Designing a minibinder for an exposed strand of the universal stress protein Slr1101

An exposed β-strand poses two chemical problems at once. Its backbone groups must exchange water for hydrogen-bonding partners in the proper register, while the side chains on either face must be covered by a surface of matching shape and polarity. On the universal stress protein Slr1101 from Astrocoeniina, such a strand lies among nonpolar residues bordered by histidines and arginines. A 72-residue minibinder was varied against this site. All structures and binding outcomes described here came from computation, and none was measured.

Target sequence: MNNNTARERRVVIGVDRSQHSARAFQWYVKNMCNAETDRVLVVHAYERPAMAVYPYAHGHAYYEALQLSLKKDKKELEELWQNFEGKCKHYKLNYKLFKEESSRPGEAICKVASDEDAHVIVVGSRGCGTLRRTFLGSVSDYCLHQAHIPVAIIPPPS

Starting binder sequence: MFSEEERKEILEVLRDNWPEVGFREDQVVSLVQVILDDDDPEDSIDPVHIEMKSGMVIFVRLDVVKELLANR

Backbone model:
Amino acid sequence: MNNNTARERRVVIGVDRSQHSARAFQWYVKNMCNAETDRVLVVHAYERPAMAVYPYAHGHAYYEALQLSLKKDKKELEELWQNFEGKCKHYKLNYKLFKEESSRPGEAICKVASDEDAHVIVVGSRGCGTLRRTFLGSVSDYCLHQAHIPVAIIPPPS
Amino acid sequence: MFSEEERKEILEVLRDNWPEVGFREDQVVSLVQVILDDDDPEDSIDPVHIEMKSGMVIFVRLDVVKELLANR
Repeated sequence: MNNNTARERRVVIGVDRSQHSARAFQWYVKNMCNAETDRVLVVHAYERPAMAVYPYAHGHAYYEALQLSLKKDKKELEELWQNFEGKCKHYKLNYKLFKEESSRPGEAICKVASDEDAHVIVVGSRGCGTLRRTFLGSVSDYCLHQAHIPVAIIPPPS
Repeated sequence: MFSEEERKEILEVLRDNWPEVGFREDQVVSLVQVILDDDDPEDSIDPVHIEMKSGMVIFVRLDVVKELLANR
């Protein structure tokens, strides 16, 4: 039996394919992380692709277009997870991946944070050094408005 | 703007409610209320902005902080 769970810190990190997300993850690892006590909850929200409507598309052509779109989306999602799970393994983090099908990433992040009783949400920002709502991404703006726990927003380099 | 006593009270409730985050007075560089640029001032959330020595910037909704202070 191990008694270390009394000090666990649950950190939700919202990620996507952007440089802001990669920077936020790297910043967390460098400046905030305690690998012995942190449980990192890596959250990504994705949508299935909308099917295009082609006026003259019939059976086979429509099917081929759909298959290419699904294959592209699957590959992009796999690359995202390979990247972030690889980082988690490289830094020997205690982590869990949350692959959320949702059109609202901020909502998905906040829901995981609530369901897992997280202590802090970490997200990246597009903003400059001064905090202006127009420089926040939709995810960080949503989290600021909706989360009832601390939200760490990692700005881009000034 | 927060007075020195208000800053201490806010840090205390943050520390008590999220000890895992590390809101220790010796780790905080600044604690201020910020006004997010908004097209409707009455809908502004005006979060508490906490800058840590690590460079981490943390936001907590002002209404959450006020509720915690009221429930002490």

In the starting model, the binder's third strand paired with the target's, V57 and F59 making backbone hydrogen bonds to target I153 and V151, respectively. A binder loop carrying W18, E20 and F23 lay across the region of target R9, H119 and P150, and binder R61 reached target H145 and H148. Each variant was built from the best design so far, the incumbent, and compared with it. Mutations always refer to the binder.

Variant 1. V21S and F23A altered the loop, where V21 had only grazed target R9, H119, V120 and P150, and F23 had rested on P150. With both engineered into the binder, the target was predicted to find it a far looser partner. No reliable docking arrangement emerged. Both mutations removed nonpolar surface, which may have uncovered the proline or loosened the loop, but their effects could not be separated.

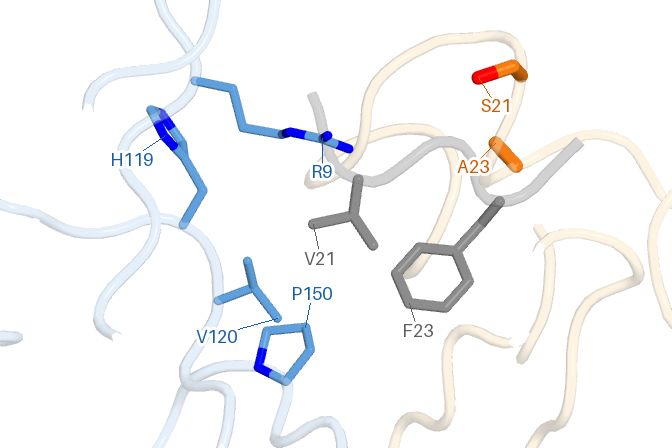
V21S and F23A near target R9, H119, V120 and P150, with the variant laid onto the earlier pose; old side chains are gray, new ones orange and target residues blue. Only one of the repeated predictions is pictured each time, with dashes for its possible hydrogen bonds; the text goes by what most predictions agree on, which may be fewer bonds.

Variant 2. M56E and I58A changed one face of the third strand. M56 had lain against target W27, M32 and A152, and I58 against target P150 and A152. With these mutations in place, modelled binding was weaker than for the incumbent. Again the binder could not be placed with confidence. Burying a carboxylate among nonpolar groups is costly, and trimming isoleucine to alanine can leave a cavity, so either could have been responsible.

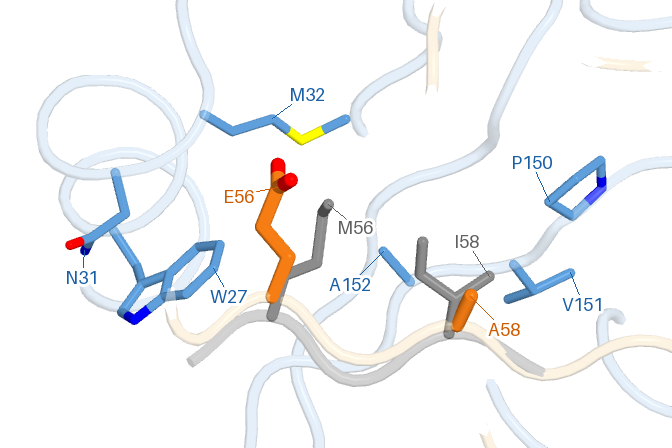
M56E and I58A, with the variant laid onto the earlier pose, beside target W27, N31, M32, P150, V151 and A152.

Variant 3. F59L lay on the opposite face of that strand, where the phenylalanine had contacted target L131, L144 and I153. For this variant, predicted binding improved, and it became the incumbent. The leucine kept the backbone hydrogen bond to target V151 and nestled against target L136 and L144, while binder P47 and R61 also came into contact with L144. The smaller, branched side chain probably fitted this aliphatic patch better than a rigid ring, letting its neighbors settle closer.

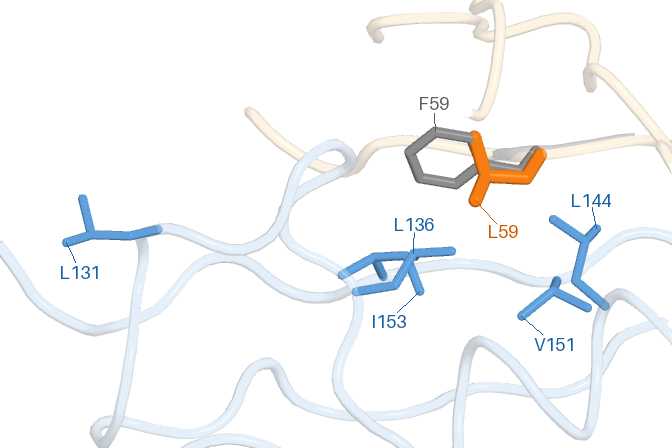
F59L among target L131, L136, L144, V151 and I153.

Variant 4. L36M and D38Q were made together. In the incumbent, L36 had touched target T134, whereas D38 had no persistent partner, although it had formed a salt bridge with target R133 in the starting model. Computed binding held about steady, and the incumbent was retained. Neither new side chain made a lasting contact, suggesting that these positions contributed little in this background.

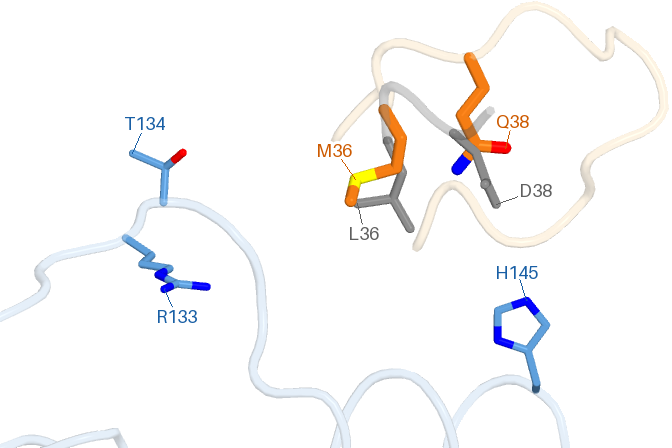
L36M and D38Q near target R133, T134 and H145.

Variant 5. E20F replaced a loop glutamate that had lain against target R9 and H119 and hydrogen-bonded to R9 through its backbone. With this mutation made, the binder was expected to bind worse. The phenylalanine preserved both interactions with R9 but lost H119, and a new contact between binder H49 and target L131 did not compensate. This polar corner of the target seemed to suit a flexible, hydrogen-bonding side chain better than an aromatic ring.

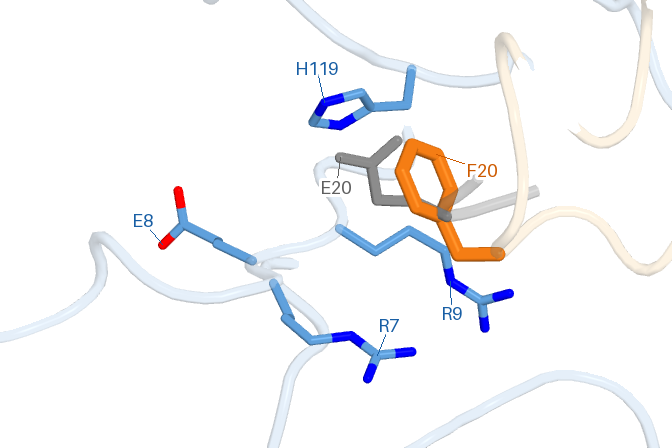
E20F beside target R7, E8, R9 and H119.

Variant 6. I58A was combined with L59F. I58 had covered target P150 and A152, and L59 had met target L136 and L144 while pairing with V151. The computed verdict was that the pair strongly destabilized binding. No dependable pose was found. Because L59F restored the original residue, this variant differed from the starting binder only by I58A. The starting binder had a defined pose, so the comparison pointed to I58 as a nonpolar anchor, although giving up the leucine presumably added to the deficit.

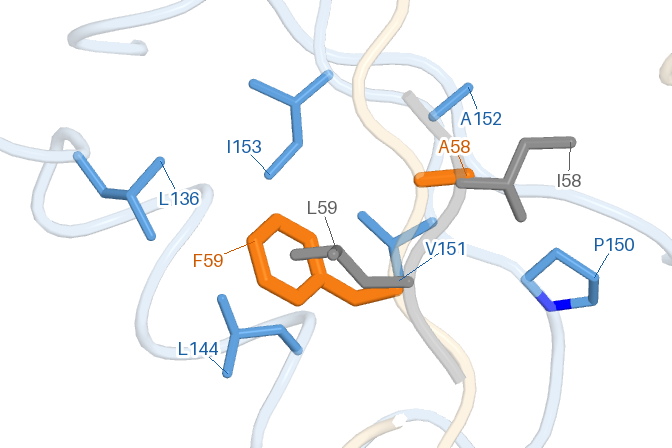
L59F and I58A with target L136, L144, P150, V151, A152 and I153.

Variant 7. F23L and V64P replaced residues that had rested on target P150 and H148, respectively. The model made this binder a far looser partner for the target. Neither new residue held a steady contact. Binder V21 moved onto P150, and binder M56 exchanged target M32 for I154. Aromatic rings stack well on proline, and leucine may have been a poor substitute. However, position 64 lay in the binder's second helix, which a proline could have distorted, so the cause remained ambiguous.

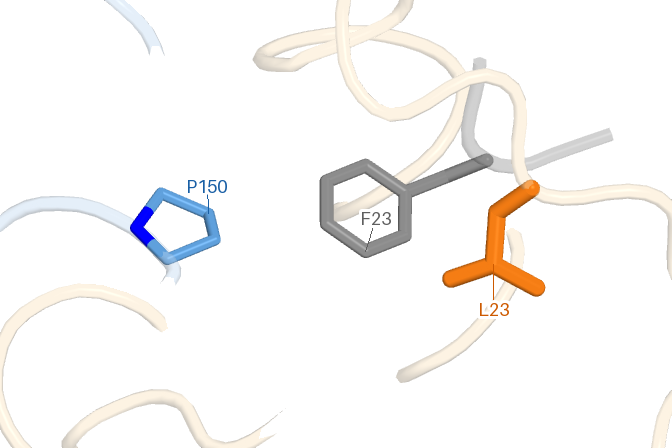
F23L beside target P150.

Variant 8. S54N accompanied M56E. Binder S54 had touched target W27, and M56 had lain against W27, M32 and A152. With both in place, predicted binding was much weaker than for the incumbent. The binder adopted a different pose, in which N54 had no regular partner and E56 lay against target V53. Both variants containing M56E had now lost the original arrangement, consistent with a charge being unwelcome on this nonpolar patch, though the mutation was never tested alone.

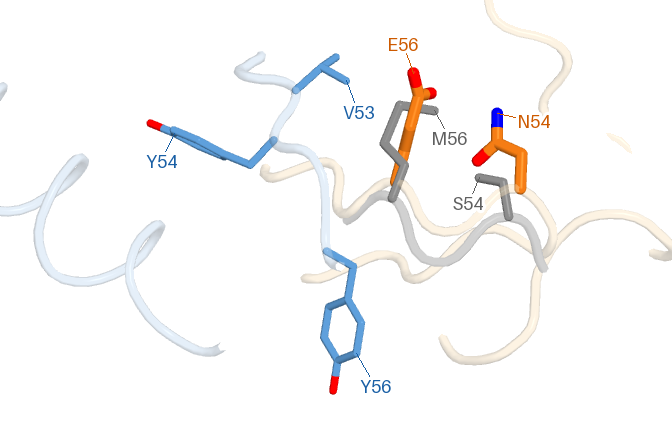
M56E and S54N near target V53, Y54 and Y56, with the old binder laid onto the new pose.

Variant 9. L36N and V60L changed residues that had contacted target T134 and P150, respectively. For this variant, modelled binding deteriorated. N36 now touched target R133, and L60 reached target I149 as well as P150, so the contacts offered no clear explanation. Both positions lay in binder strands, and both replacements have lower strand propensity than the residues they displaced, which may have mattered.

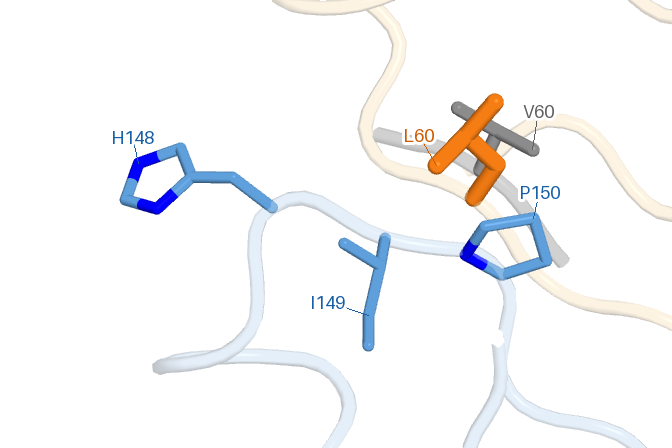
V60L against target H148, I149 and P150.

Variant 10. E20Q and P47K affected separate parts of the interface. E20 had lain against target R9 and H119, with a backbone hydrogen bond to R9, and P47 had touched target L144 from the binder's second strand. Computed binding was higher, and this variant became the incumbent. Q20 kept the earlier contacts and added a hydrogen bond to H119, while K47 hydrogen-bonded to the backbone of L144 and lay against target H145. Binder L36 and V57 gained contacts with target L144 and I153, respectively, as binder R61 left L144. Either new hydrogen bond could have helped, and replacing proline may also have eased the strand.

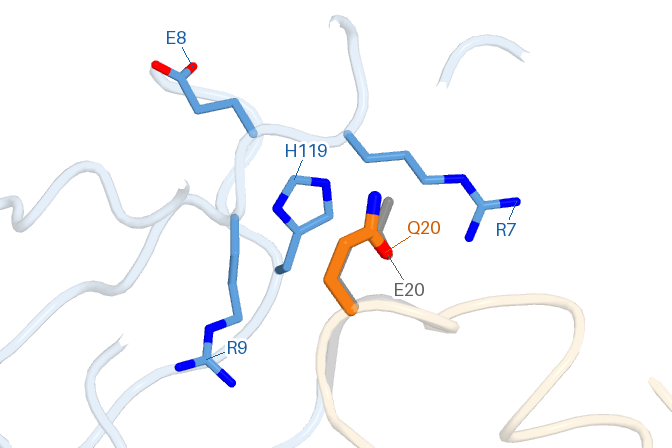
E20Q beside target R7, E8, R9 and H119.

Variant 11. W18F and V57E were introduced together. W18 had spanned target H119, I149 and P150, and V57 had met target I153 through both packing and backbone pairing. Once these mutations were made, the binder was predicted to bind worse. The smaller F18 no longer reached H119, and E57 kept the backbone bond but not the packing. Binder I58 also lost target P150, although binder V21 and K47 gained target V120 and L144, respectively. Reduced nonpolar cover at either mutated position was a plausible cause.

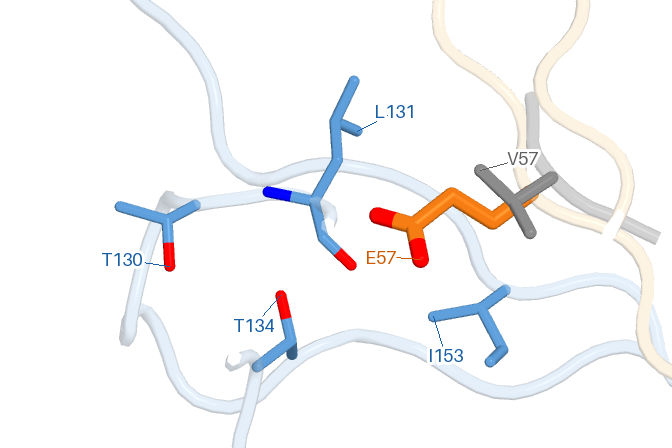
V57E near target T130, L131, T134 and I153.

Variant 12. K47H was paired with S54V. K47 had hydrogen-bonded to the backbone of target L144 and touched H145, while S54 had adjoined target W27. The pair was computed to stabilize binding, and the variant took over as incumbent. H47 kept the hydrogen bond and packed against L144 itself, V54 stayed on W27, and binder L59 gained target L131. Binder M56 and V57 lost their packing on target A152 and I153, and binder R61 lost its hydrogen bond to target H148. A more nonpolar partner for the tryptophan, or a ring against the leucine, may have outweighed these losses.

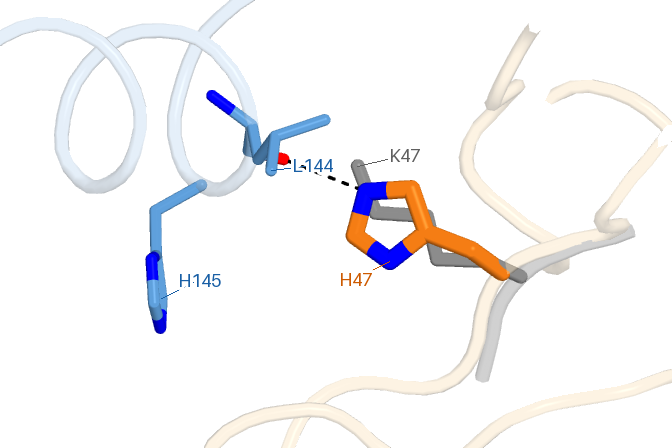
K47H with target L144 and H145.

Variant 13. W18T and V34I replaced the tryptophan lying across target H119, I149 and P150 and a first-strand valine contacting target L131. The target was expected to find this binder a far looser partner. T18 retained only P150, and I34 merely brushed L131. Binder L59 lost target I153, although binder M56 and R61 recovered their links to target A152 and H148. Both variants that shrank residue 18 had fared worse, suggesting that the broad indole mattered, but each carried a second mutation.

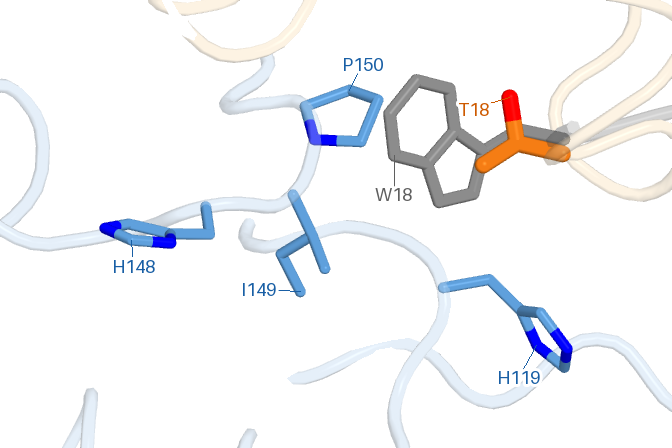
W18T near target H119, H148, I149 and P150.

Variant 14. V21I enlarged a loop valine that had come to rest on target H119. With it in place, modelled binding was about the same as for the incumbent, which was kept. The isoleucine contacted target V120 and P150 instead, while binder F23 lost P150. The extra carbon apparently redistributed the packing without improving it.

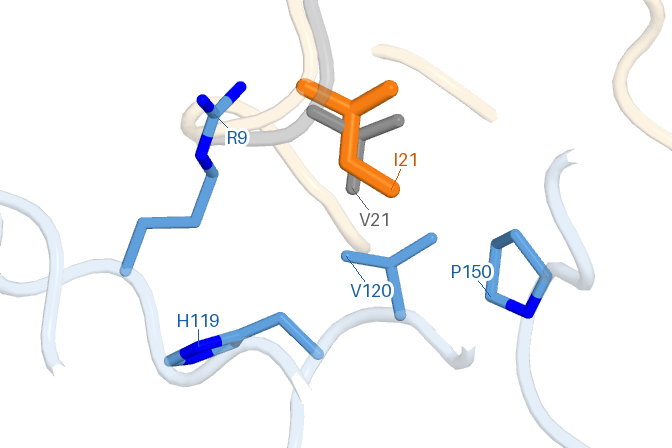
V21I among target R9, H119, V120 and P150.

Variant 15. D37I removed a loop aspartate that had packed against target R133 and formed a salt bridge with it, while lying close to the like charge of target D141. For this variant, predicted binding deteriorated. The isoleucine made only glancing contact with R133. As this was a single mutation, it suggested that the salt bridge was worth more than any relief from repulsion by D141.

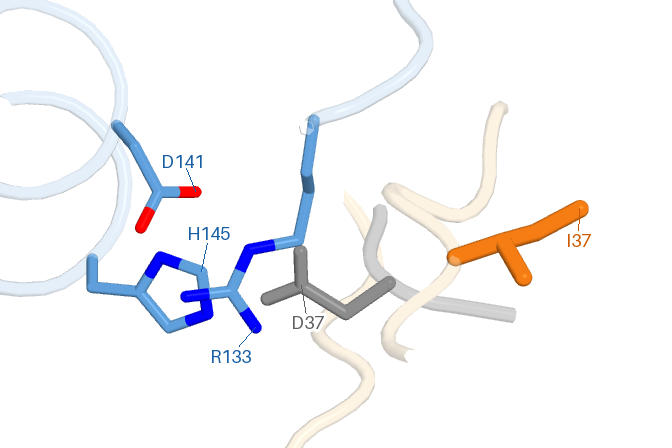
D37I near target R133, D141 and H145.

Variant 16. V21E was combined with R61K. V21 had touched target H119, and R61 had hydrogen-bonded to the backbone of target H145 while lying against H148. Computed binding was much lower. E21 found no steady partner, and neighboring binder Q20 lost its packing on target R9 and H119 and its hydrogen bond to H119. K61 kept the backbone bond but lay against H145 rather than H148. New contacts from binder P19 to target R9 and binder M56 to target A152 did not make up the difference. The added charge may have displaced the loop, or lysine may have lacked the flat guanidinium group that suits a histidine ring.

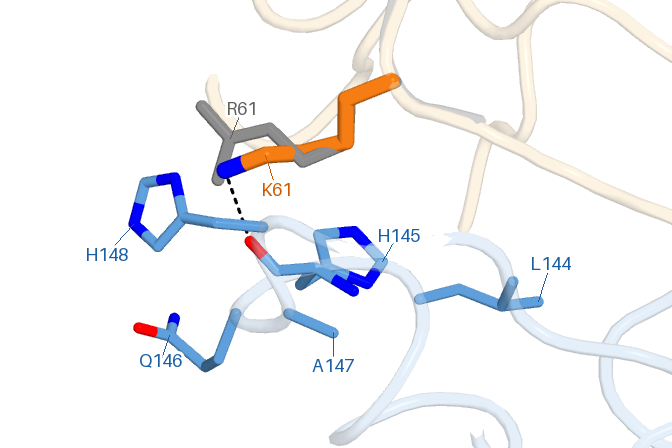
R61K beside target L144, H145, Q146, A147 and H148.

The best design overall was variant 12, which carried E20Q, P47H, S54V and F59L relative to the start. Its interface was modelled with confidence, and it was predicted to bind far better than the starting binder.

Final binder sequence: MFSEEERKEILEVLRDNWPQVGFREDQVVSLVQVILDDDDPEDSIDHVHIEMKVGMVILVRLDVVKELLANR

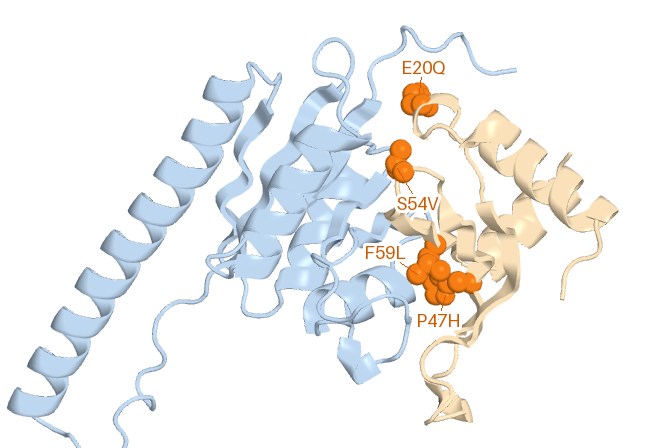
The final complex, with the target in pale blue, the binder in pale orange and the side chains that differ from the start as orange spheres.

The predictions favored a binder strand paired with target V151 and I153 and nonpolar on both faces. On one face, leucine suited binder position 59 better than phenylalanine against the patch around target L144. On the other, I58 covered target P150 and A152, while M56 and V54 met target W27. The loop appeared to need the large W18, nonpolar residues at 21 and 23, and a polar residue such as glutamine at 20 for target H119. At the rim, the favored design offered D37 to target R133, H47 to the backbone of target L144, and R61 to target H145 and H148.

The predictions disfavored phenylalanine at binder position 20 and isoleucine in place of D37. They also argued against shrinking residues 18, 23 or 58, placing glutamate at 21, 56 or 57, and putting proline in the helix at 64, although these warnings rested on paired mutations and were less certain.